# Minibinder mutants against YceD

The target was the large ribosomal RNA subunit accumulation protein YceD from a Bacteroidales bacterium.

Target sequence: MSTMIIPVKNTVKGSQSFDFKVDKGFLEEFGNDFVLDVDCDVHVDEEKKGSWIEVLCKIKGTVVVECDRCLDPLPIEVDQEQLLVVRFDSDPETVEEEDDNVLILPEDQTELDLGQTVYDFICLSIPIVKVHPEGQCNPEMMARLKELEPEETPERNVPFSGLKDLLNKTNKKH

Starting binder: MSFRERLLKKMLEGFEEIGGDNPLVQRTMEALKELYKQFPNTREFINEAFKVHKEFVRELREELGLDQ

Modelled complex:
Amino acid sequence: MSTMIIPVKNTVKGSQSFDFKVDKGFLEEFGNDFVLDVDCDVHVDEEKKGSWIEVLCKIKGTVVVECDRCLDPLPIEVDQEQLLVVRFDSDPETVEEEDDNVLILPEDQTELDLGQTVYDFICLSIPIVKVHPEGQCNPEMMARLKELEPEETPERNVPFSGLKDLLNKTNKKH
Amino acid sequence: MSFRERLLKKMLEGFEEIGGDNPLVQRTMEALKELYKQFPNTREFINEAFKVHKEFVRELREELGLDQ
Repeated sequence: MSTMIIPVKNTVKGSQSFDFKVDKGFLEEFGNDFVLDVDCDVHVDEEKKGSWIEVLCKIKGTVVVECDRCLDPLPIEVDQEQLLVVRFDSDPETVEEEDDNVLILPEDQTELDLGQTVYDFICLSIPIVKVHPEGQCNPEMMARLKELEPEETPERNVPFSGLKDLLNKTNKKH
Repeated sequence: MSFRERLLKKMLEGFEEIGGDNPLVQRTMEALKELYKQFPNTREFINEAFKVHKEFVRELREELGLDQ
């Protein structure tokens, strides 16, 4: 159940700002089951530009996921800014728009729910390769991984790819 | 560009970079491409794509004998 609702159409001349919180309950409402925890602030600057509205979303905080290497919790910093353009049309279903940052609303709509949009922005900020910085993975897991390496070199610390070393181990035996 | 397209591109590029010749990576990339066709809704695609990533990690750990 989203609580990220801002007024549109009746926005006062100029600009207005809103602040929202993102917690785990918010992500669960969107069916998220891959984030362990979240604590983000969303700051929204709304500015009327004649017949359209610009909505600047600033999202800052932390998302906690599983490390792909050691499975322990891994905090990921979220710090992003996204500009939305809100336009109105008498028949929005007929408008062809492929840019998800452009929102087409009915002429009579007076509120905008940003929940889906913020959810999408947060998910897009999560790296595909999610690993702790070098040396910060769970020591017990790193010890198990070293037992699988028959004297591999230290440059096998692969901060760039994060998972490349593990993938190479799956190839060596064959 | 839609969010679905941005996520798919980001994931395929990331997997290609870490080990595009690895068979597990190739199967994962193909699964992501099929999900993209199957789920035109952005939220559904995002959720399913991250499930595929989680399965990739699970399979990698299984091949390494780390499932405990």

All structures here were modeled, so every effect on binding is a prediction rather than a measurement.

## Helices 1 and 2 and the far end of helix 3

Together, the binder mutations E17N and I18D sharply decreased predicted affinity relative to the template (the best design so far, here the starting one). The mutant could not be placed reliably on the target. In helix 1, E17 had made no consistent contact, whereas I18 lay against target V129, L163 and L167. A charge in that hydrophobic patch was the likelier cause, though neither mutation was tested alone.

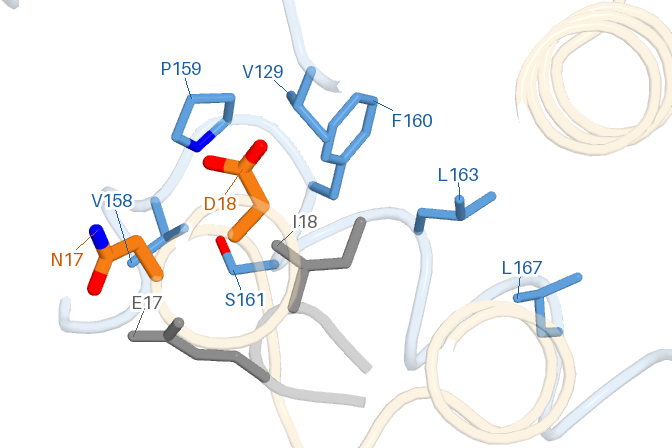
I18D and E17N near target V129, L163 and L167, with old side chains gray, new ones orange and target residues blue. Only one of the repeated predictions is pictured each time, with dashes for its possible hydrogen bonds; some don't hold up in repeat predictions, and the text doesn't count them.

In the model, P23L with K51N appeared to leave the binder much worse at binding, with no dependable pose. P23 in helix 2 had only grazed target N171, and K51 in helix 3 had only grazed target D33. Such faint contacts did not explain the loss.

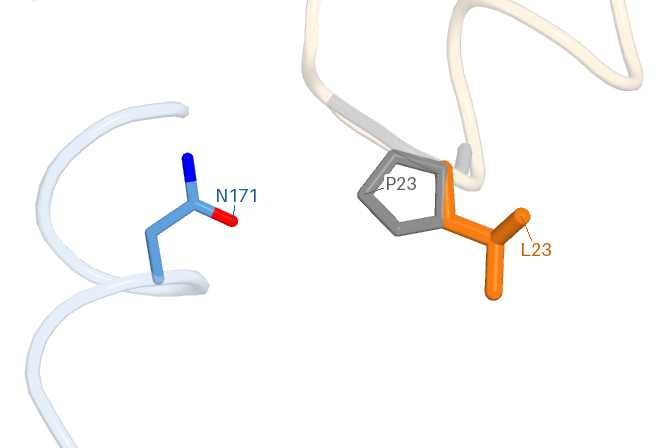
P23L, laid onto the template's pose, with target N171.

The predicted outcome of H53E with L64N, both in helix 3, was a loss of binding. H53 had hydrogen-bonded to target D68, K130 and the I128 backbone; E53 formed a salt bridge with K130 but sat close to the like charge of D68. L64 had nestled among target L148, L166, K169 and T170, while the polar N64 only brushed L148. The pose shifted, and binder I18 and V25 lost target L167. Either mutation could have been responsible.

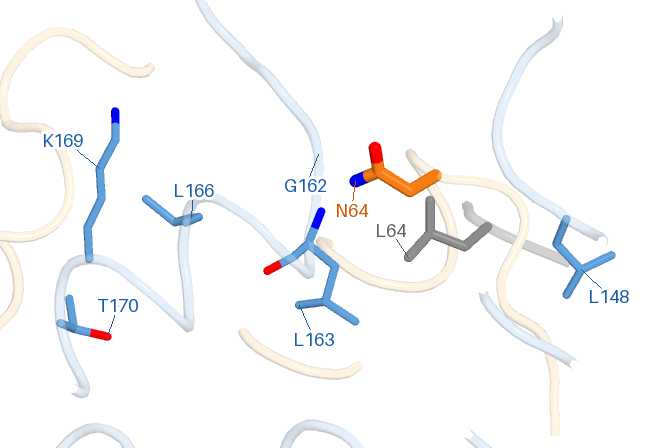
L64N among target L148, L166, K169 and T170.

K10M, in helix 1, gave a far worse predicted binder, for which no convincing pose emerged. K10 had hydrogen-bonded to the backbone of target L124 and I126 while leaning on I128. Methionine has a similar reach but no amine to offer backbone carbonyls, which probably accounted for the loss.

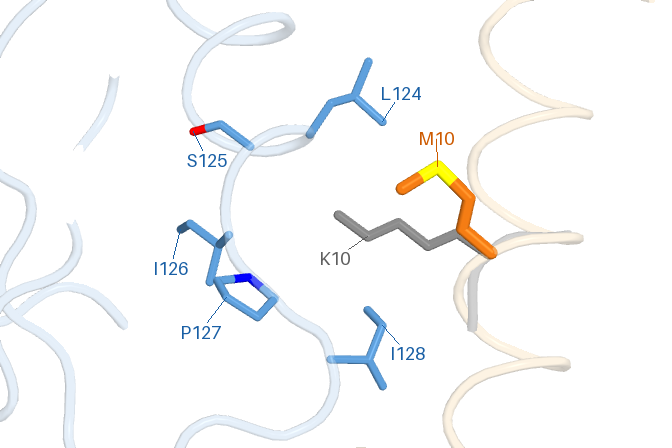
K10M, laid onto the template's pose, with target L124, I126 and I128.

With F3I in place, predicted binding was stronger than for the template, and this mutant became the new template. Like F3, I3 in helix 1 made a backbone hydrogen bond to target D100 and rested against D100, D120, F121 and L124. Elsewhere, binder F50 gained contact with target C123. The smaller side chain may have let the binder settle better, though its unchanged partners offered little explanation.

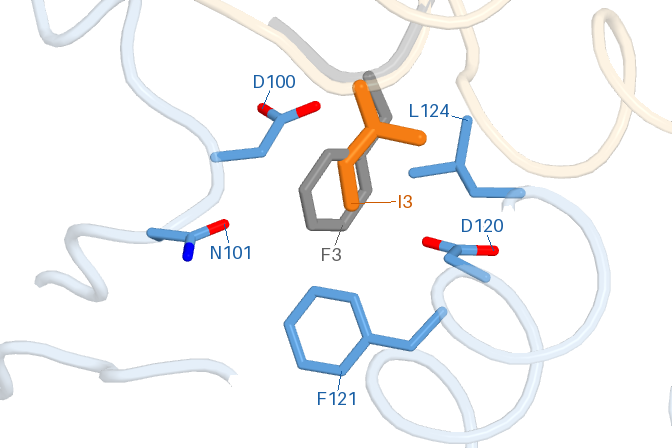
F3I beside target D100, D120, F121 and L124.

## Helix 3 and its neighbors

The E63Q mutation did not appreciably alter predicted affinity, and the template stayed. E63 had touched target T170 and hydrogen-bonded through its backbone to K173. Q63 only skimmed T170, and binder F50 lost target C123, suggesting that these contacts mattered little.

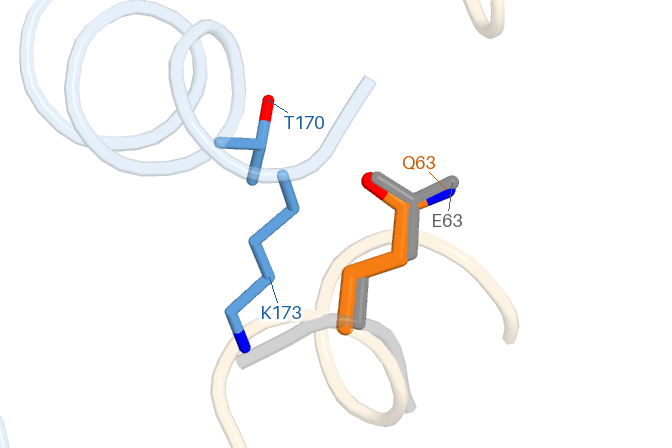
E63Q with target T170 and K173.

F50M appeared to leave the binder far worse at binding in the model, with no trustworthy placement. The F50 ring, midway along helix 3, had lain against target F34, C123 and I126. This hydrophobic site may have needed a broad, rigid aromatic face that flexible methionine could not supply.

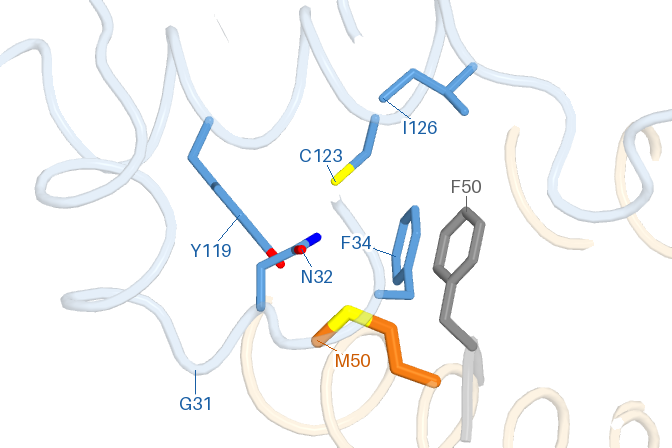
F50M with target F34, C123 and I126.

The computed outcome of I46N was a loss of binding. I46 had pressed against target D120 and C123, whereas N46 hydrogen-bonded to D120 and no longer contacted C123. The new polar bond apparently did not repay the lost nonpolar packing.

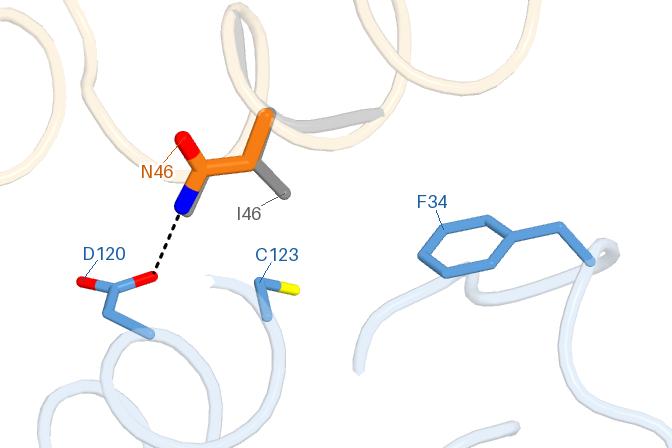
I46N with target F34, D120 and C123.

R6K with R43Y brought no real change in predicted binding, and neither was kept. In helix 1, R6 had reached target L124, while the shorter K6 found no lasting partner. In helix 3, Y43 covered target F30, Q116 and Y119 as R43 had. Binder F50 lost target C123. Both positions seemed tolerant, although opposing effects could have canceled.

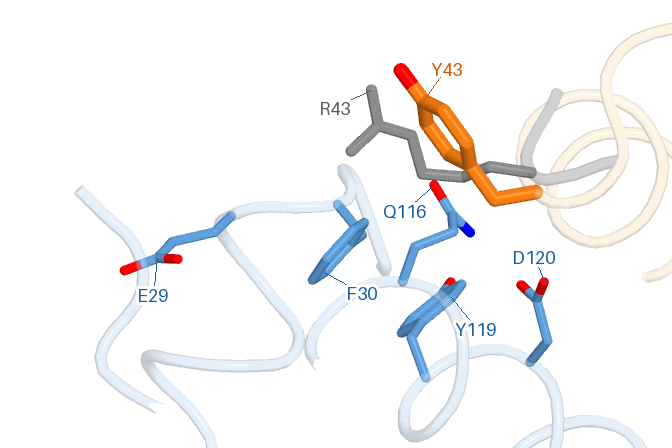
R43Y with target F30, Q116 and Y119.

With I3Y and N47E in place, predicted binding was far weaker than for the template, and the pose became uncertain. Tyrosine brought a ring and a hydroxyl to the site where I3 had met target D100, D120, F121 and L124. In helix 3, N47 had hydrogen-bonded to target Y119 and the F30 backbone, and glutamate cannot donate a hydrogen bond to a backbone carbonyl. The two effects could not be separated.

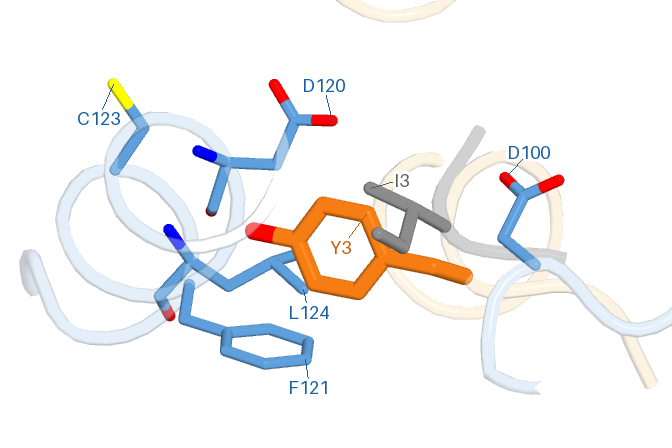
I3Y, laid onto the template's pose, with target D100, D120, F121 and L124.

The R61E mutation, late in helix 3, decreased predicted affinity. E61 kept contact with L71 on a target strand but lost arginine's hydrogen bond to the backbone of target R69. The position probably needed a long side chain able to donate that bond.

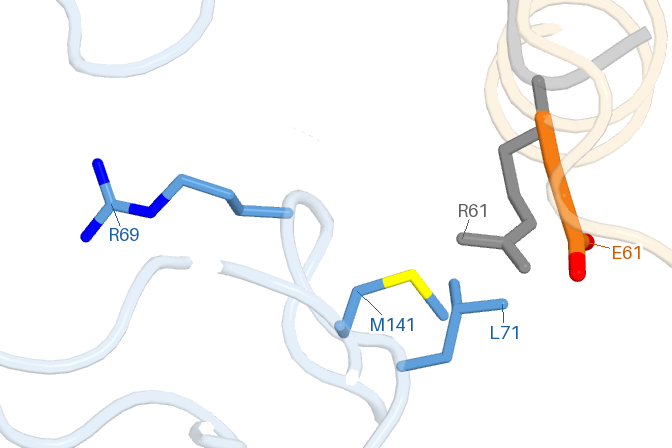
R61E with target R69, L71 and M141.

## The binder's ends and the interface rim

In the model, L66I appeared to leave the binder no better or worse at binding, and it was not carried forward. In the C-terminal loop, I66 retained leucine's contacts with target M141 and L145 and its backbone hydrogen bond to R144, but no longer nestled against R144. Binder I3, R43 and L64 lost target F121, Y119 and L148, respectively. Either aliphatic shape seemed adequate here.

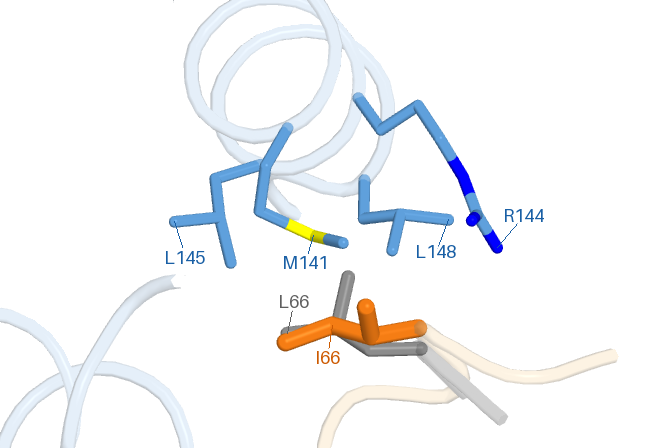
L66I with target M141, R144, L145 and L148.

The predicted outcome of M1Q with G14A was a gain in binding, and the pair entered the template. At the N-terminus, Q1 only brushed target E98 and D100, much as M1 had. In helix 1, A14 rested on target I128, which glycine had scarcely reached, while binder F15 lost I128 and F50 lost target C123. Alanine's added methyl and greater helix preference offered a plausible reason, but neither mutation was isolated.

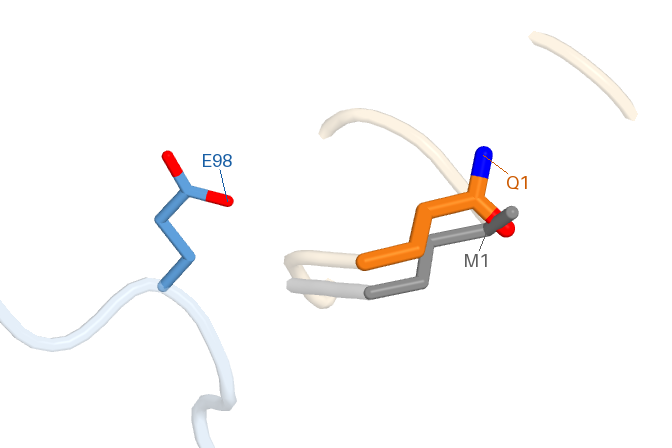
M1Q with target E98.

R43Y, now alone, gave essentially no change in predicted binding and was not kept. Tyrosine again matched arginine's contacts with target F30, Q116 and Y119, while binder N22 lost its hydrogen bond to target T170. Position 43 seemed to contribute surface more than charge.

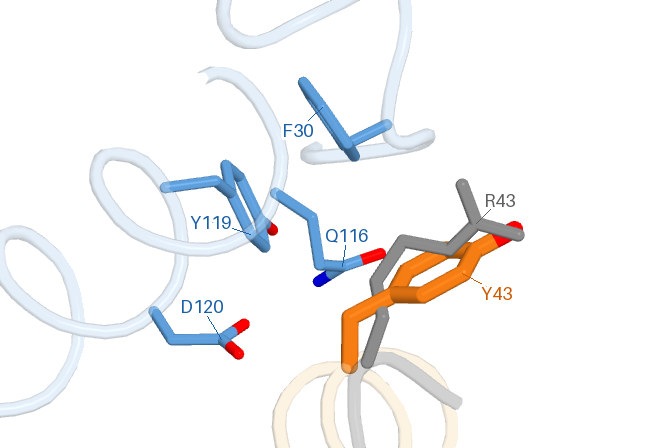
R43Y with target F30, Q116, Y119 and D120.

With N22D and F50L in place, predicted binding was much weaker than for the template, and no reliable complex was obtained. N22, in the loop after helix 1, had hydrogen-bonded to target T170 and N171; aspartate added a charge and removed the amide donor. Leucine removed the ring that had met target F34. That echoed F50M, but N22D might also have contributed.

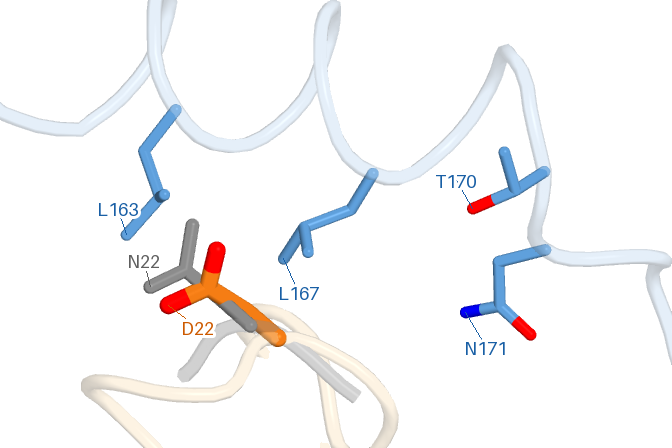
N22D, with target L163, L167, T170 and N171.

The K51R mutation in helix 3 left predicted affinity about the same, and the template stayed. Where lysine had hardly reached target D33, arginine formed a salt bridge with it and a hydrogen bond to the target G31 backbone. Binder K10 and H53, however, lost their packing against target I128. The new bonds may have been offset, or too exposed to water to add much.

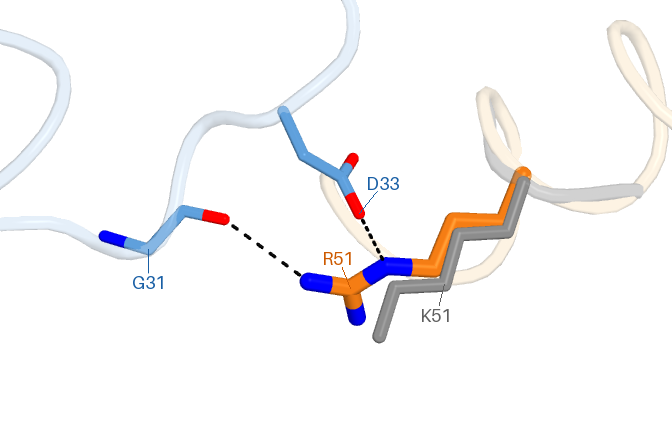
K51R with target G31 and D33.

## What the predictions favor

The best design carried M1Q, F3I and G14A. It was predicted to bind far better than the starting design, with a confidently modeled interface.

Final binder: QSIRERLLKKMLEAFEEIGGDNPLVQRTMEALKELYKQFPNTREFINEAFKVHKEFVRELREELGLDQ

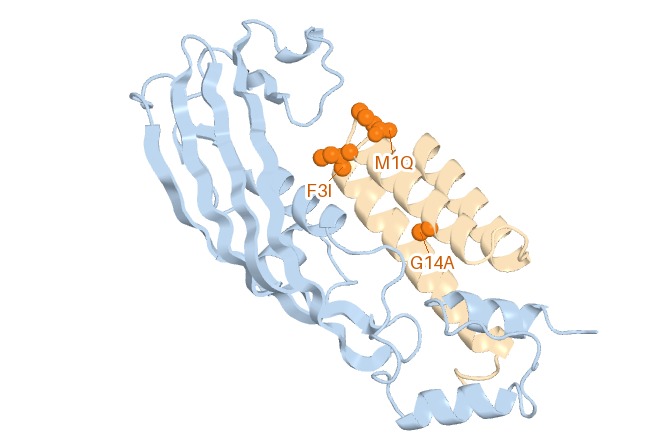
The whole final complex, with the target pale blue, the binder pale orange and side chains that differ from the start as orange spheres.

The predictions favored nonpolar side chains on the target's hydrophobic surfaces. Single mutations supported isoleucine over phenylalanine at binder position 3, beside target L124; phenylalanine over methionine at 50, against target F34; and isoleucine over asparagine at 46, against target C123. Paired mutations suggested, less firmly, keeping binder I18 and L64 against the target helix bearing L163, L166 and L167, and using alanine at 14 beside target I128.

The models also favored long hydrogen-bond donors reaching the target backbone: binder K10 to target L124, and binder R61 to target R69. Binder N22, N47 and H53 made hydrogen bonds that seemed worth preserving, though each was changed only in a pair, always to an acid. Binder positions 43, 63 and 66 tolerated the substitutions tried.

The predictions argued against putting polar or acidic groups on hydrophobic patches, removing the ring at position 50, or giving up the donors at 10 and 61. An added salt bridge or hydrogen bond did not by itself improve predicted binding.